# Swapping residues in a nanobody against a thioredoxin family protein

The target is a thioredoxin family protein from Priestia megaterium: MINITVFTQNNCRNCAPVKLYLNDITPTLENVEFKYVNLDEVLPEVKESYKAKHRLMAAPTILFFRNEHEMARTSGITAIDDFLDCLEYARNAK

The starting nanobody, numbered sequentially along its chain: QVQLQESGGGLVQPGGSLRLSCAASGTPYVAFHMGWYRQAPGKERELVASIRFLRPPKYAESVEGRFTISRDNVKNTLYLQMNSLKPEDTAMYYCRDDSFESWGQGTQVTVSS

Predicted starting complex, target first:
Amino acid sequence: MINITVFTQNNCRNCAPVKLYLNDITPTLENVEFKYVNLDEVLPEVKESYKAKHRLMAAPTILFFRNEHEMARTSGITAIDDFLDCLEYARNAK
Amino acid sequence: QVQLQESGGGLVQPGGSLRLSCAASGTPYVAFHMGWYRQAPGKERELVASIRFLRPPKYAESVEGRFTISRDNVKNTLYLQMNSLKPEDTAMYYCRDDSFESWGQGTQVTVSS
Repeated sequence: MINITVFTQNNCRNCAPVKLYLNDITPTLENVEFKYVNLDEVLPEVKESYKAKHRLMAAPTILFFRNEHEMARTSGITAIDDFLDCLEYARNAK
Repeated sequence: QVQLQESGGGLVQPGGSLRLSCAASGTPYVAFHMGWYRQAPGKERELVASIRFLRPPKYAESVEGRFTISRDNVKNTLYLQMNSLKPEDTAMYYCRDDSFESWGQGTQVTVSS
């Protein structure tokens, strides 16, 4: 089971294209669970907590967890190119 | 936002070598998309070499076999080792992070006898 958290924000040029890609491929993925968090739709203190805890530098940022450990991440428009590689890495990394 | 700072440029004779560095300030990350570009006076900026997470590096045909791109993940620094330099390699060299669409300010490489 790989848990995937997708952080987005309002006025984010690359968030829509990345979400469209993820929506398109999600039905083909097995043993994954997605969580979407728009940082502008949570309380300000929660937003700052997420940014500090995960060192978020840009949107979108996609984090890949196995057993609650961050195995990989990718950000920006290149997340479309890197998503499947990150997922495979997260599944197989020690 | 990622800030990129290039260094290592200079004046060198034909056949010489230089090593460019690009320090990326910000957060360390596993998946990276980075590259070196160059722009000679009066020409368009062109890709020289690129490197991305889990993929082999790519090189422009004109530099393949002479240049080597690499990355130190601990230092979060991108390198370009340039060997067998030619006058046509003279250009301003720029580091780019494709994920954040960020450019460095450039470092000048001049190959002249």

All structures and effects on binding here are a model's predictions, presumably reasonable guesses but not measurements.

## Round 1: His33 to Arg, Phe53 to Tyr, Ser99 to Gly

Are these swaps, one in each CDR loop, predicted to make the nanobody stickier to the target?

No, less sticky. Neither version is docked reliably, so contacts cannot explain the drop. The starting design remains the running best.

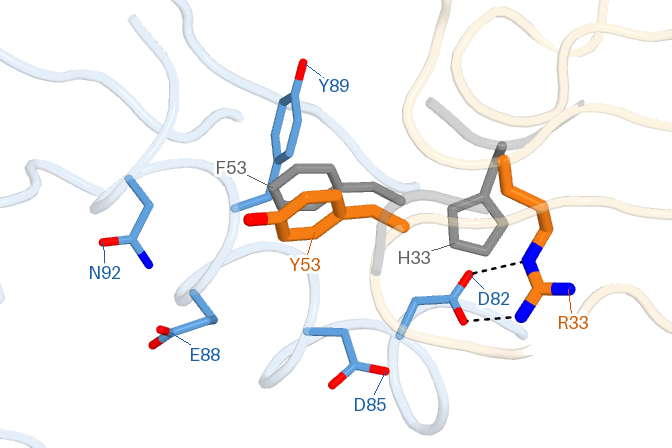
Phe53 to Tyr and His33 to Arg near target Asp82, Asp85 and Tyr89, with the old binder overlaid on the new pose (old side chains gray, new orange, target blue). Each close-up shows one of several predicted models, with close polar atoms joined by dashes; the text counts only contacts that most of the models share.

## Round 2: Ala31 to Tyr, Arg52 to Gly, Asp98 to Leu

Should I expect these swaps to leave binding intact, or change it?

Expect a change for the worse. CDR1 gains a ring, while CDR2 and CDR3 each lose a charge. The pose stays uncertain, and no single swap can be blamed.

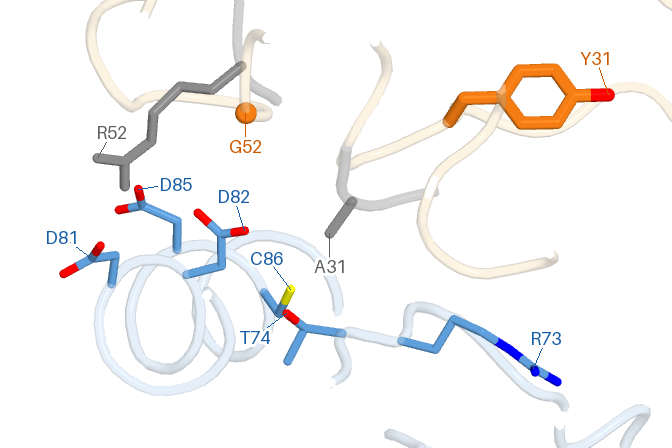
Arg52 to Gly and Ala31 to Tyr, with target Arg73, Asp82 and Asp85.

## Round 3: Tyr29 to Phe

How does this CDR1 swap affect the predicted thermodynamic favorability of binding?

It goes down. Phenylalanine keeps the ring but lacks the hydroxyl, so a lost hydrogen bond is a possible cause, though there is no dependable pose to confirm it.

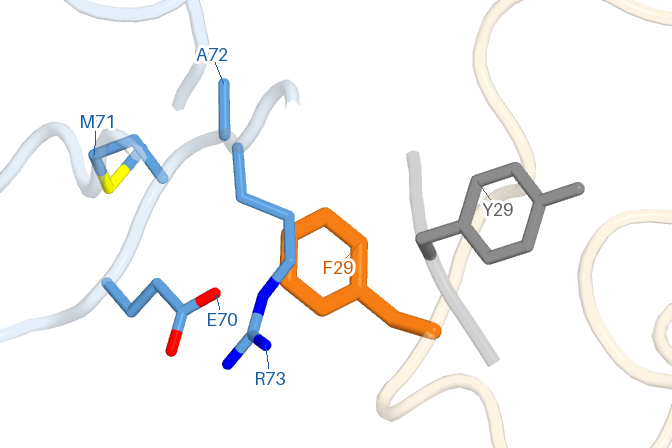
Tyr29 to Phe, with target Glu70, Met71, Ala72 and Arg73.

## Round 4: His33 to Gln

Does glutamine at this CDR1 position make the modelled binder stickier?

No, less sticky. A flexible amide replaces the histidine ring, and the binder still has no settled placement that could show why.

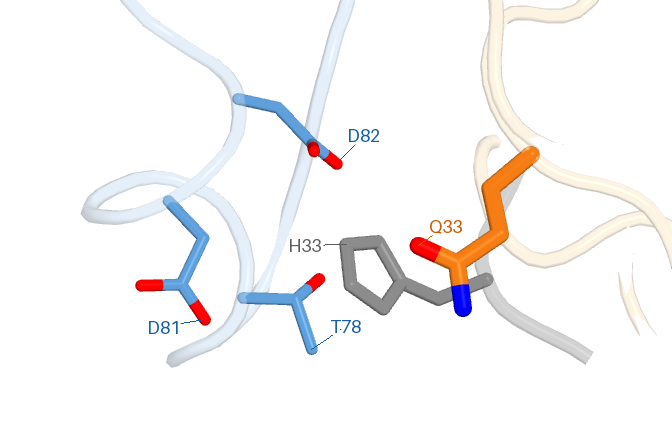
His33 to Gln, with target Thr78, Asp81 and Asp82.

## Round 5: Glu101 to Gly

Should I expect this CDR3 swap to preserve binding or alter it?

Expect it to weaken binding. Glycine removes a charge and loosens the backbone, but the docking is too uncertain to say whether either matters.

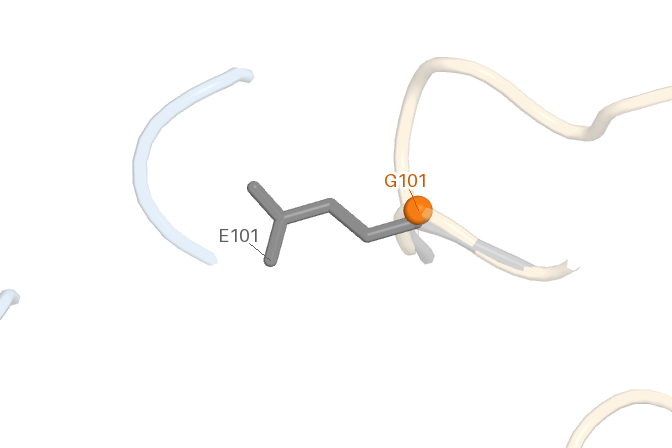
Glu101 to Gly, with the old binder overlaid on the new pose and no target residue close enough to draw.

## Round 6: His33 to Arg, Asp98 to Asn, Ser99 to Gln

What do these swaps do to the computed favorability of binding?

It falls. Arginine in CDR1 and amides in CDR3 make the loops more positive, yet no clear interface emerges.

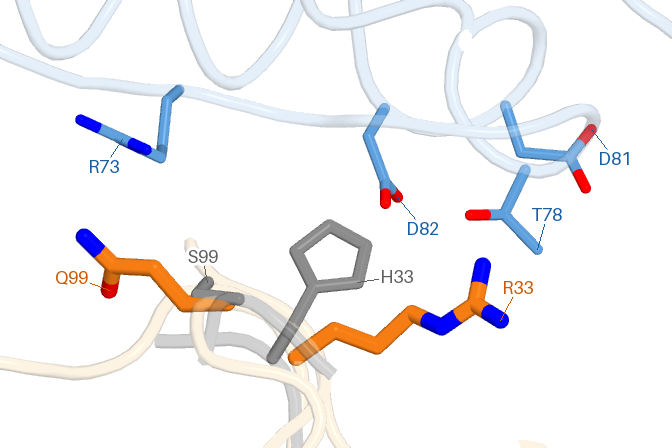
His33 to Arg and Ser99 to Gln near target Arg73, Thr78 and Asp82, with the old binder overlaid on the new pose.

## Round 7: Asp98 to Ser

Is the nanobody predicted to be stickier with serine at this CDR3 position?

No, about equally sticky. A pose does emerge, but Ser98 only grazes the target's Thr78, apparently too lightly to help. The swap is not kept.

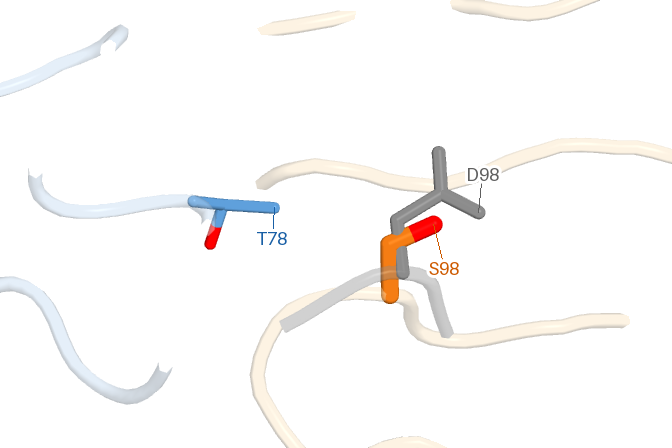
Asp98 to Ser, with target Thr78.

## Round 8: Thr27 to Gln

Should I expect this CDR1 swap to leave binding intact, or change it?

Expect it to stay roughly intact. The binder takes up a pose in which the longer Gln27 just brushes Arg55 in a target loop. The starting design is still the running best.

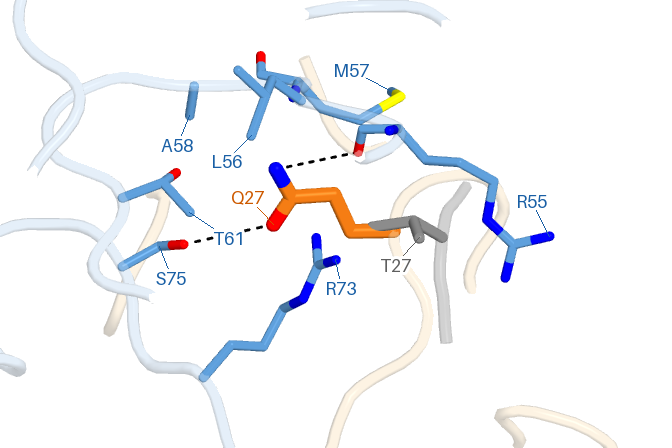
Thr27 to Gln, with target Arg55, Met57, Ala58 and Arg73.

## Round 9: Thr27 to Asn, Ser99 to Tyr, Phe100 to Leu

How is the predicted favorability of binding affected by these swaps?

It goes down. CDR1 gains an amide, and CDR3 gains a ring at 99 while losing one at 100. Their effects cannot be separated, and the pose is unresolved.

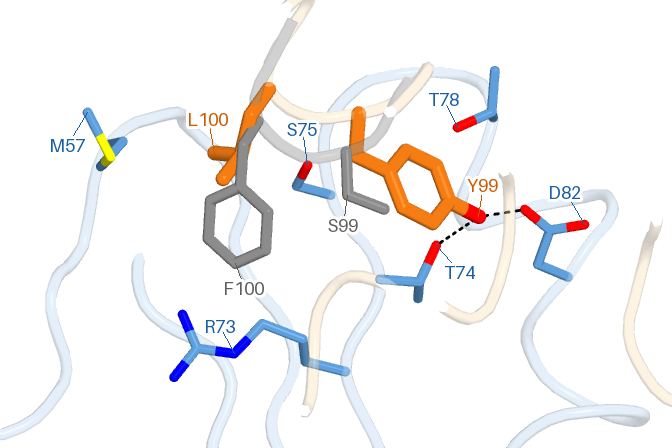
Ser99 to Tyr and Phe100 to Leu near target Met57, Arg73 and Ser75, with the old binder overlaid on the new pose.

## Round 10: Ala31 to Leu

Does this CDR1 swap make the binder stickier in the model?

No, less sticky. Like tyrosine in round 2, leucine adds bulk at 31, but no trustworthy contacts show whether bulk is the problem.

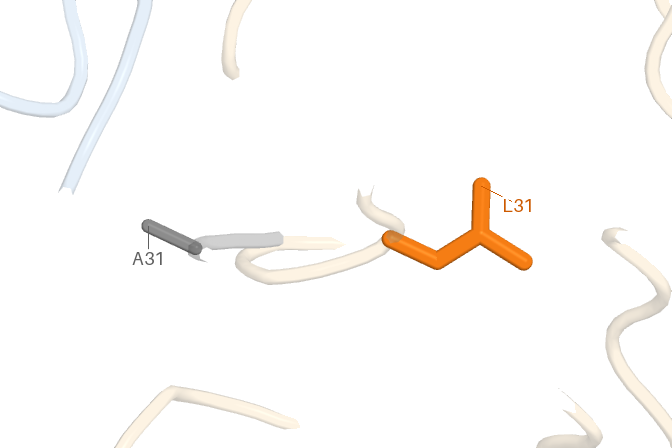
Ala31 to Leu, with the old binder overlaid on the new pose and no target residue near enough to draw.

## Round 11: His33 to Arg

Should I expect this swap alone to leave binding as it is?

No, expect a change for the worse. Arginine can pair with acidic side chains, but adding it to CDR1 is not enough to fix the binder in place.

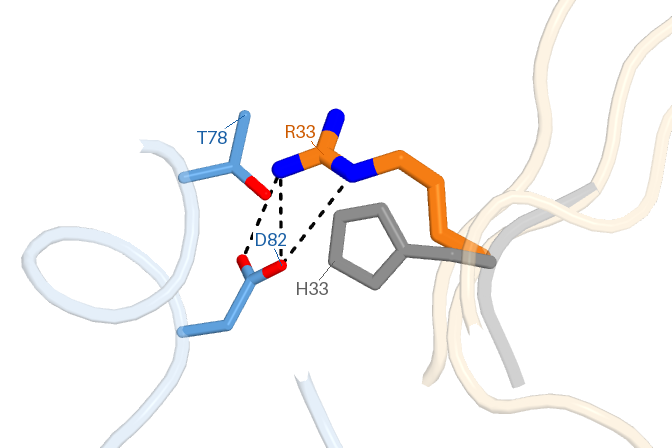
His33 to Arg near target Thr78 and Asp82, with the old binder overlaid on the new pose.

## Round 12: Glu101 to Tyr

What happens to the computed favorability of binding with tyrosine at this CDR3 position?

It probably goes down. The ring offers more surface for packing, but no firm pose results, so the starting design stays the running best.

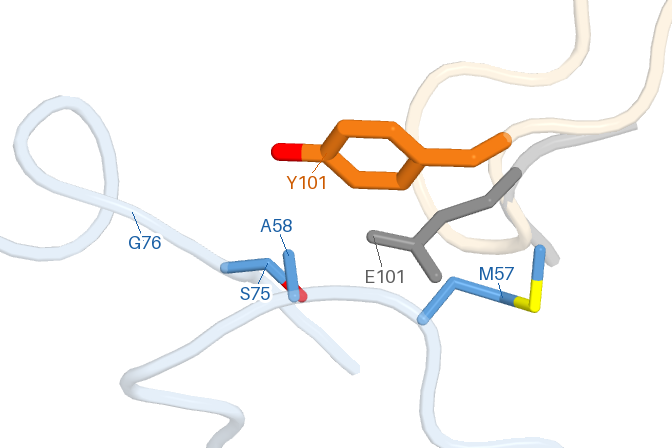
Glu101 to Tyr near target Met57, Ala58 and Ser75, with the old binder overlaid on the new pose.

## Round 13: Val30 to Pro, His33 to Arg, Asp98 to Glu

Are these swaps predicted to make the nanobody stickier?

Yes, far stickier. The previously unsettled binder now has a defined pose. In CDR1, Arg33 rests against the target's Thr78 and forms a salt bridge with its Asp82, both in helices. In CDR3, Glu98 makes a backbone hydrogen bond to Ser75 on a target strand. Pro30 has no lasting contact, though its rigid ring may help shape CDR1.

Arg33 alone was unfavorable in round 11, so it seems to need one or both companions, and no swap can take sole credit. All three enter the new running best.

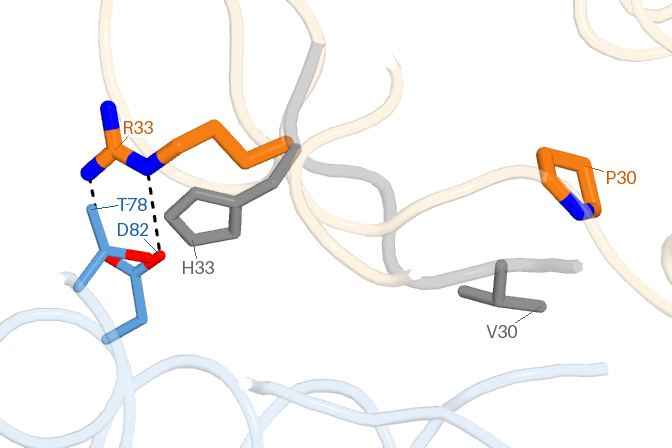
His33 to Arg and Val30 to Pro near target Thr78 and Asp82, with the old binder overlaid on the new pose.

## Round 14: Phe53 to Ile

Should I expect this CDR2 swap to leave binding intact, or change it?

Expect a change for the worse. Ile53 lies against the target's Tyr89, as Phe53 did, but the neighboring binder residue Leu54 loses its packing on target Glu88 and Tyr89. The flat ring may hold the loop against this helix better than a branched side chain does. Phe53 stays.

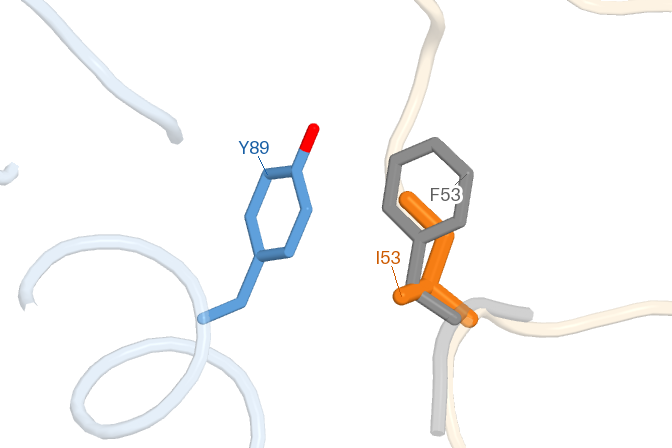
Phe53 to Ile, with target Tyr89.

## Round 15: Glu101 to Gly

How does this CDR3 swap, made on the current running best, affect the predicted favorability of binding?

It goes up. Glu101 packed against target Ala58 and Ser75 and hydrogen-bonded to Ser75 and the backbone of Gly76. Gly101 only skims target Met57, Ala58 and Ser75, while the binder's Val2 and Ser102 come to rest on Met57.

Glutamate's bonds may not have repaid the cost of confining a charged side chain. The same swap was unfavorable in round 5, so its value seems to depend on the round 13 swaps. Gly101 joins the running best.

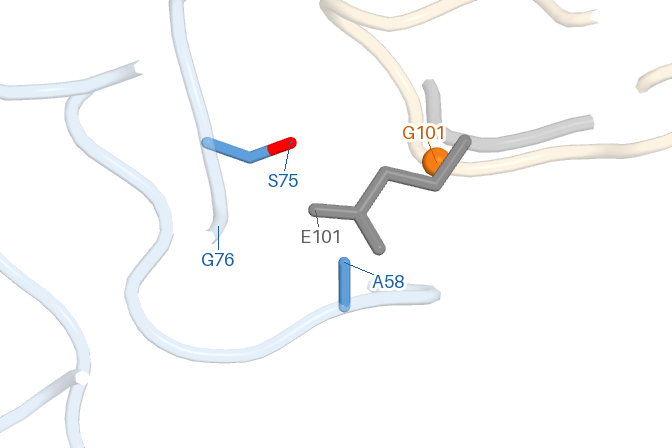
Glu101 to Gly, with target Ala58, Ser75 and Gly76.

## Round 16: Lys58 to Glu

Does this charge reversal in CDR2 make the modelled binder stickier?

No, about equally sticky. Neither side chain stays in contact with the target, which likely explains why the charge matters so little. Lys58 is retained.

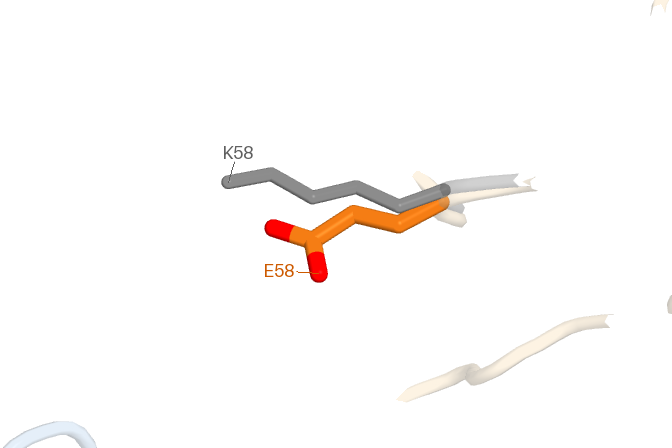
Lys58 to Glu, with no target residue close enough to draw.

## Round 17: Ser99 to Asp

Should I expect this CDR3 swap to preserve binding or alter it?

Expect it to weaken binding greatly. Ser99 packed on target Arg73, hydrogen-bonded to its backbone and made a backbone hydrogen bond to Ser75. Asp99 keeps only the packing, and the pose shifts. The binder's Phe32 leaves target Asp82 and Asp85, and its Val2 leaves Met57. New contacts from binder Arg52, Phe53 and Arg55 to target Thr78, Asp85 and Asp81, respectively, do not compensate.

An acid beside an arginine looks attractive, but no salt bridge appears. The carboxylate probably fits poorly so close to the strand's backbone carbonyls. The swap is dropped.

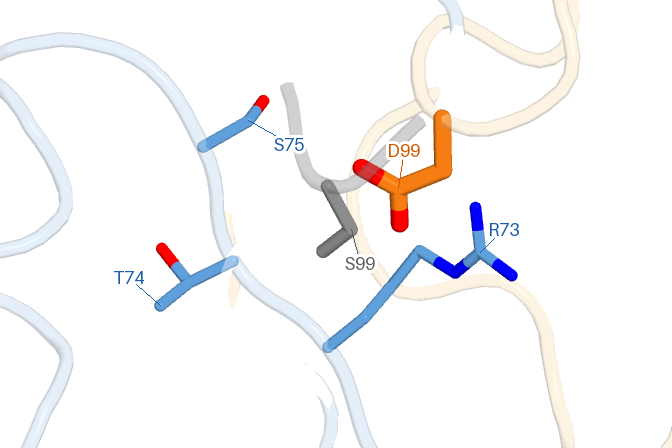
Ser99 to Asp, with target Arg73, Thr74 and Ser75.

## Round 18: Ser99 to Gly

How is the computed favorability of binding affected by glycine at this position?

It goes up. Gly99 gives up serine's contacts with target Arg73 but keeps the backbone hydrogen bond to Ser75. The binder's Phe100 gains packing on the target's Arg55, while Val2 and Ser102 lose theirs on Met57.

The backbone bond to Ser75 seems to matter more than a side chain here, and glycine may let CDR3 settle more comfortably. Its poor showing in round 1 came with other swaps, on a binder with no settled pose. Gly99 is kept.

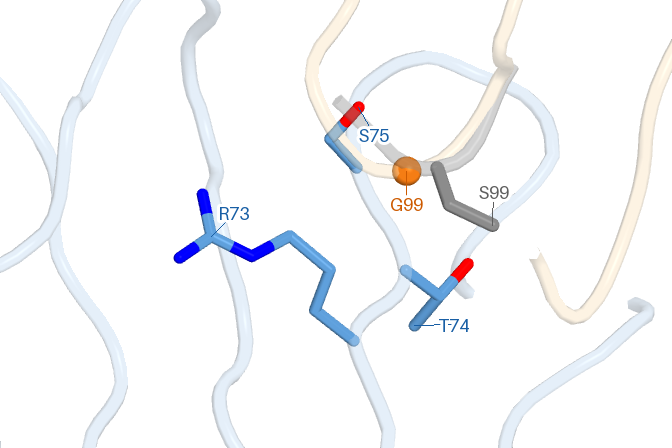
Ser99 to Gly, with target Arg73, Thr74 and Ser75.

## The overall best design

The best design carries Val30 to Pro, His33 to Arg, Asp98 to Glu, Ser99 to Gly and Glu101 to Gly. It has a confidently modelled interface and is predicted to bind far better than the start.

Its sequence: QVQLQESGGGLVQPGGSLRLSCAASGTPYPAFRMGWYRQAPGKERELVASIRFLRPPKYAESVEGRFTISRDNVKNTLYLQMNSLKPEDTAMYYCRDEGFGSWGQGTQVTVSS

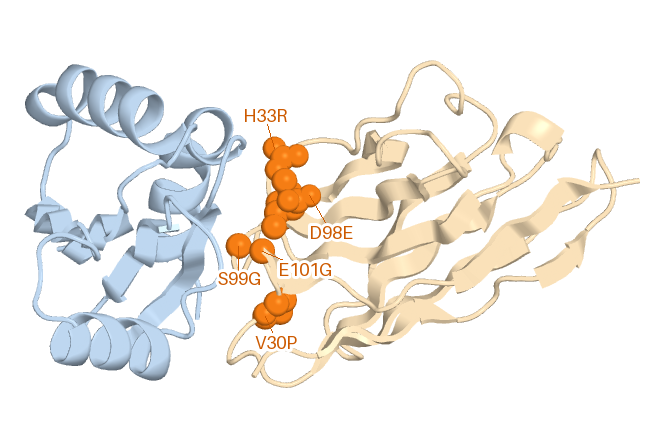
The whole final complex, with the target pale blue, the binder pale orange and side chains that differ from the start as orange spheres.

## What this target wants from a binder

On the target's helical surface, the predictions favor positive charges alongside aromatic rings. Binder Arg33 pairs with Asp82, Arg52 with Asp82 and Asp85, and Arg55 with Asp85. Binder Phe32 lies across Asp82, Asp85, Cys86 and Tyr89, Phe53 meets Tyr89, and Leu54 rests on Asp85. Arg33 is favored only in the design that also has Pro30 and Glu98.

Along the target's strand, they favor backbone hydrogen bonds from binder Glu98 and Gly99 to Ser75, with glycine at 101 once the pose is established. Binder Tyr29 packs on Glu70, Met71 and Ala72 and hydrogen-bonds to Glu70 and Arg73, which suits a ring bearing a hydroxyl. The target's Arg55 takes a backbone hydrogen bond from binder Gly26 and packing from Phe100, which also covers Arg73.

The predictions disfavor aspartate at binder position 99 most clearly, along with isoleucine at 53 and, on the starting design, phenylalanine at 29 or leucine at 31. Reversing the charge at 58 offers no expected gain.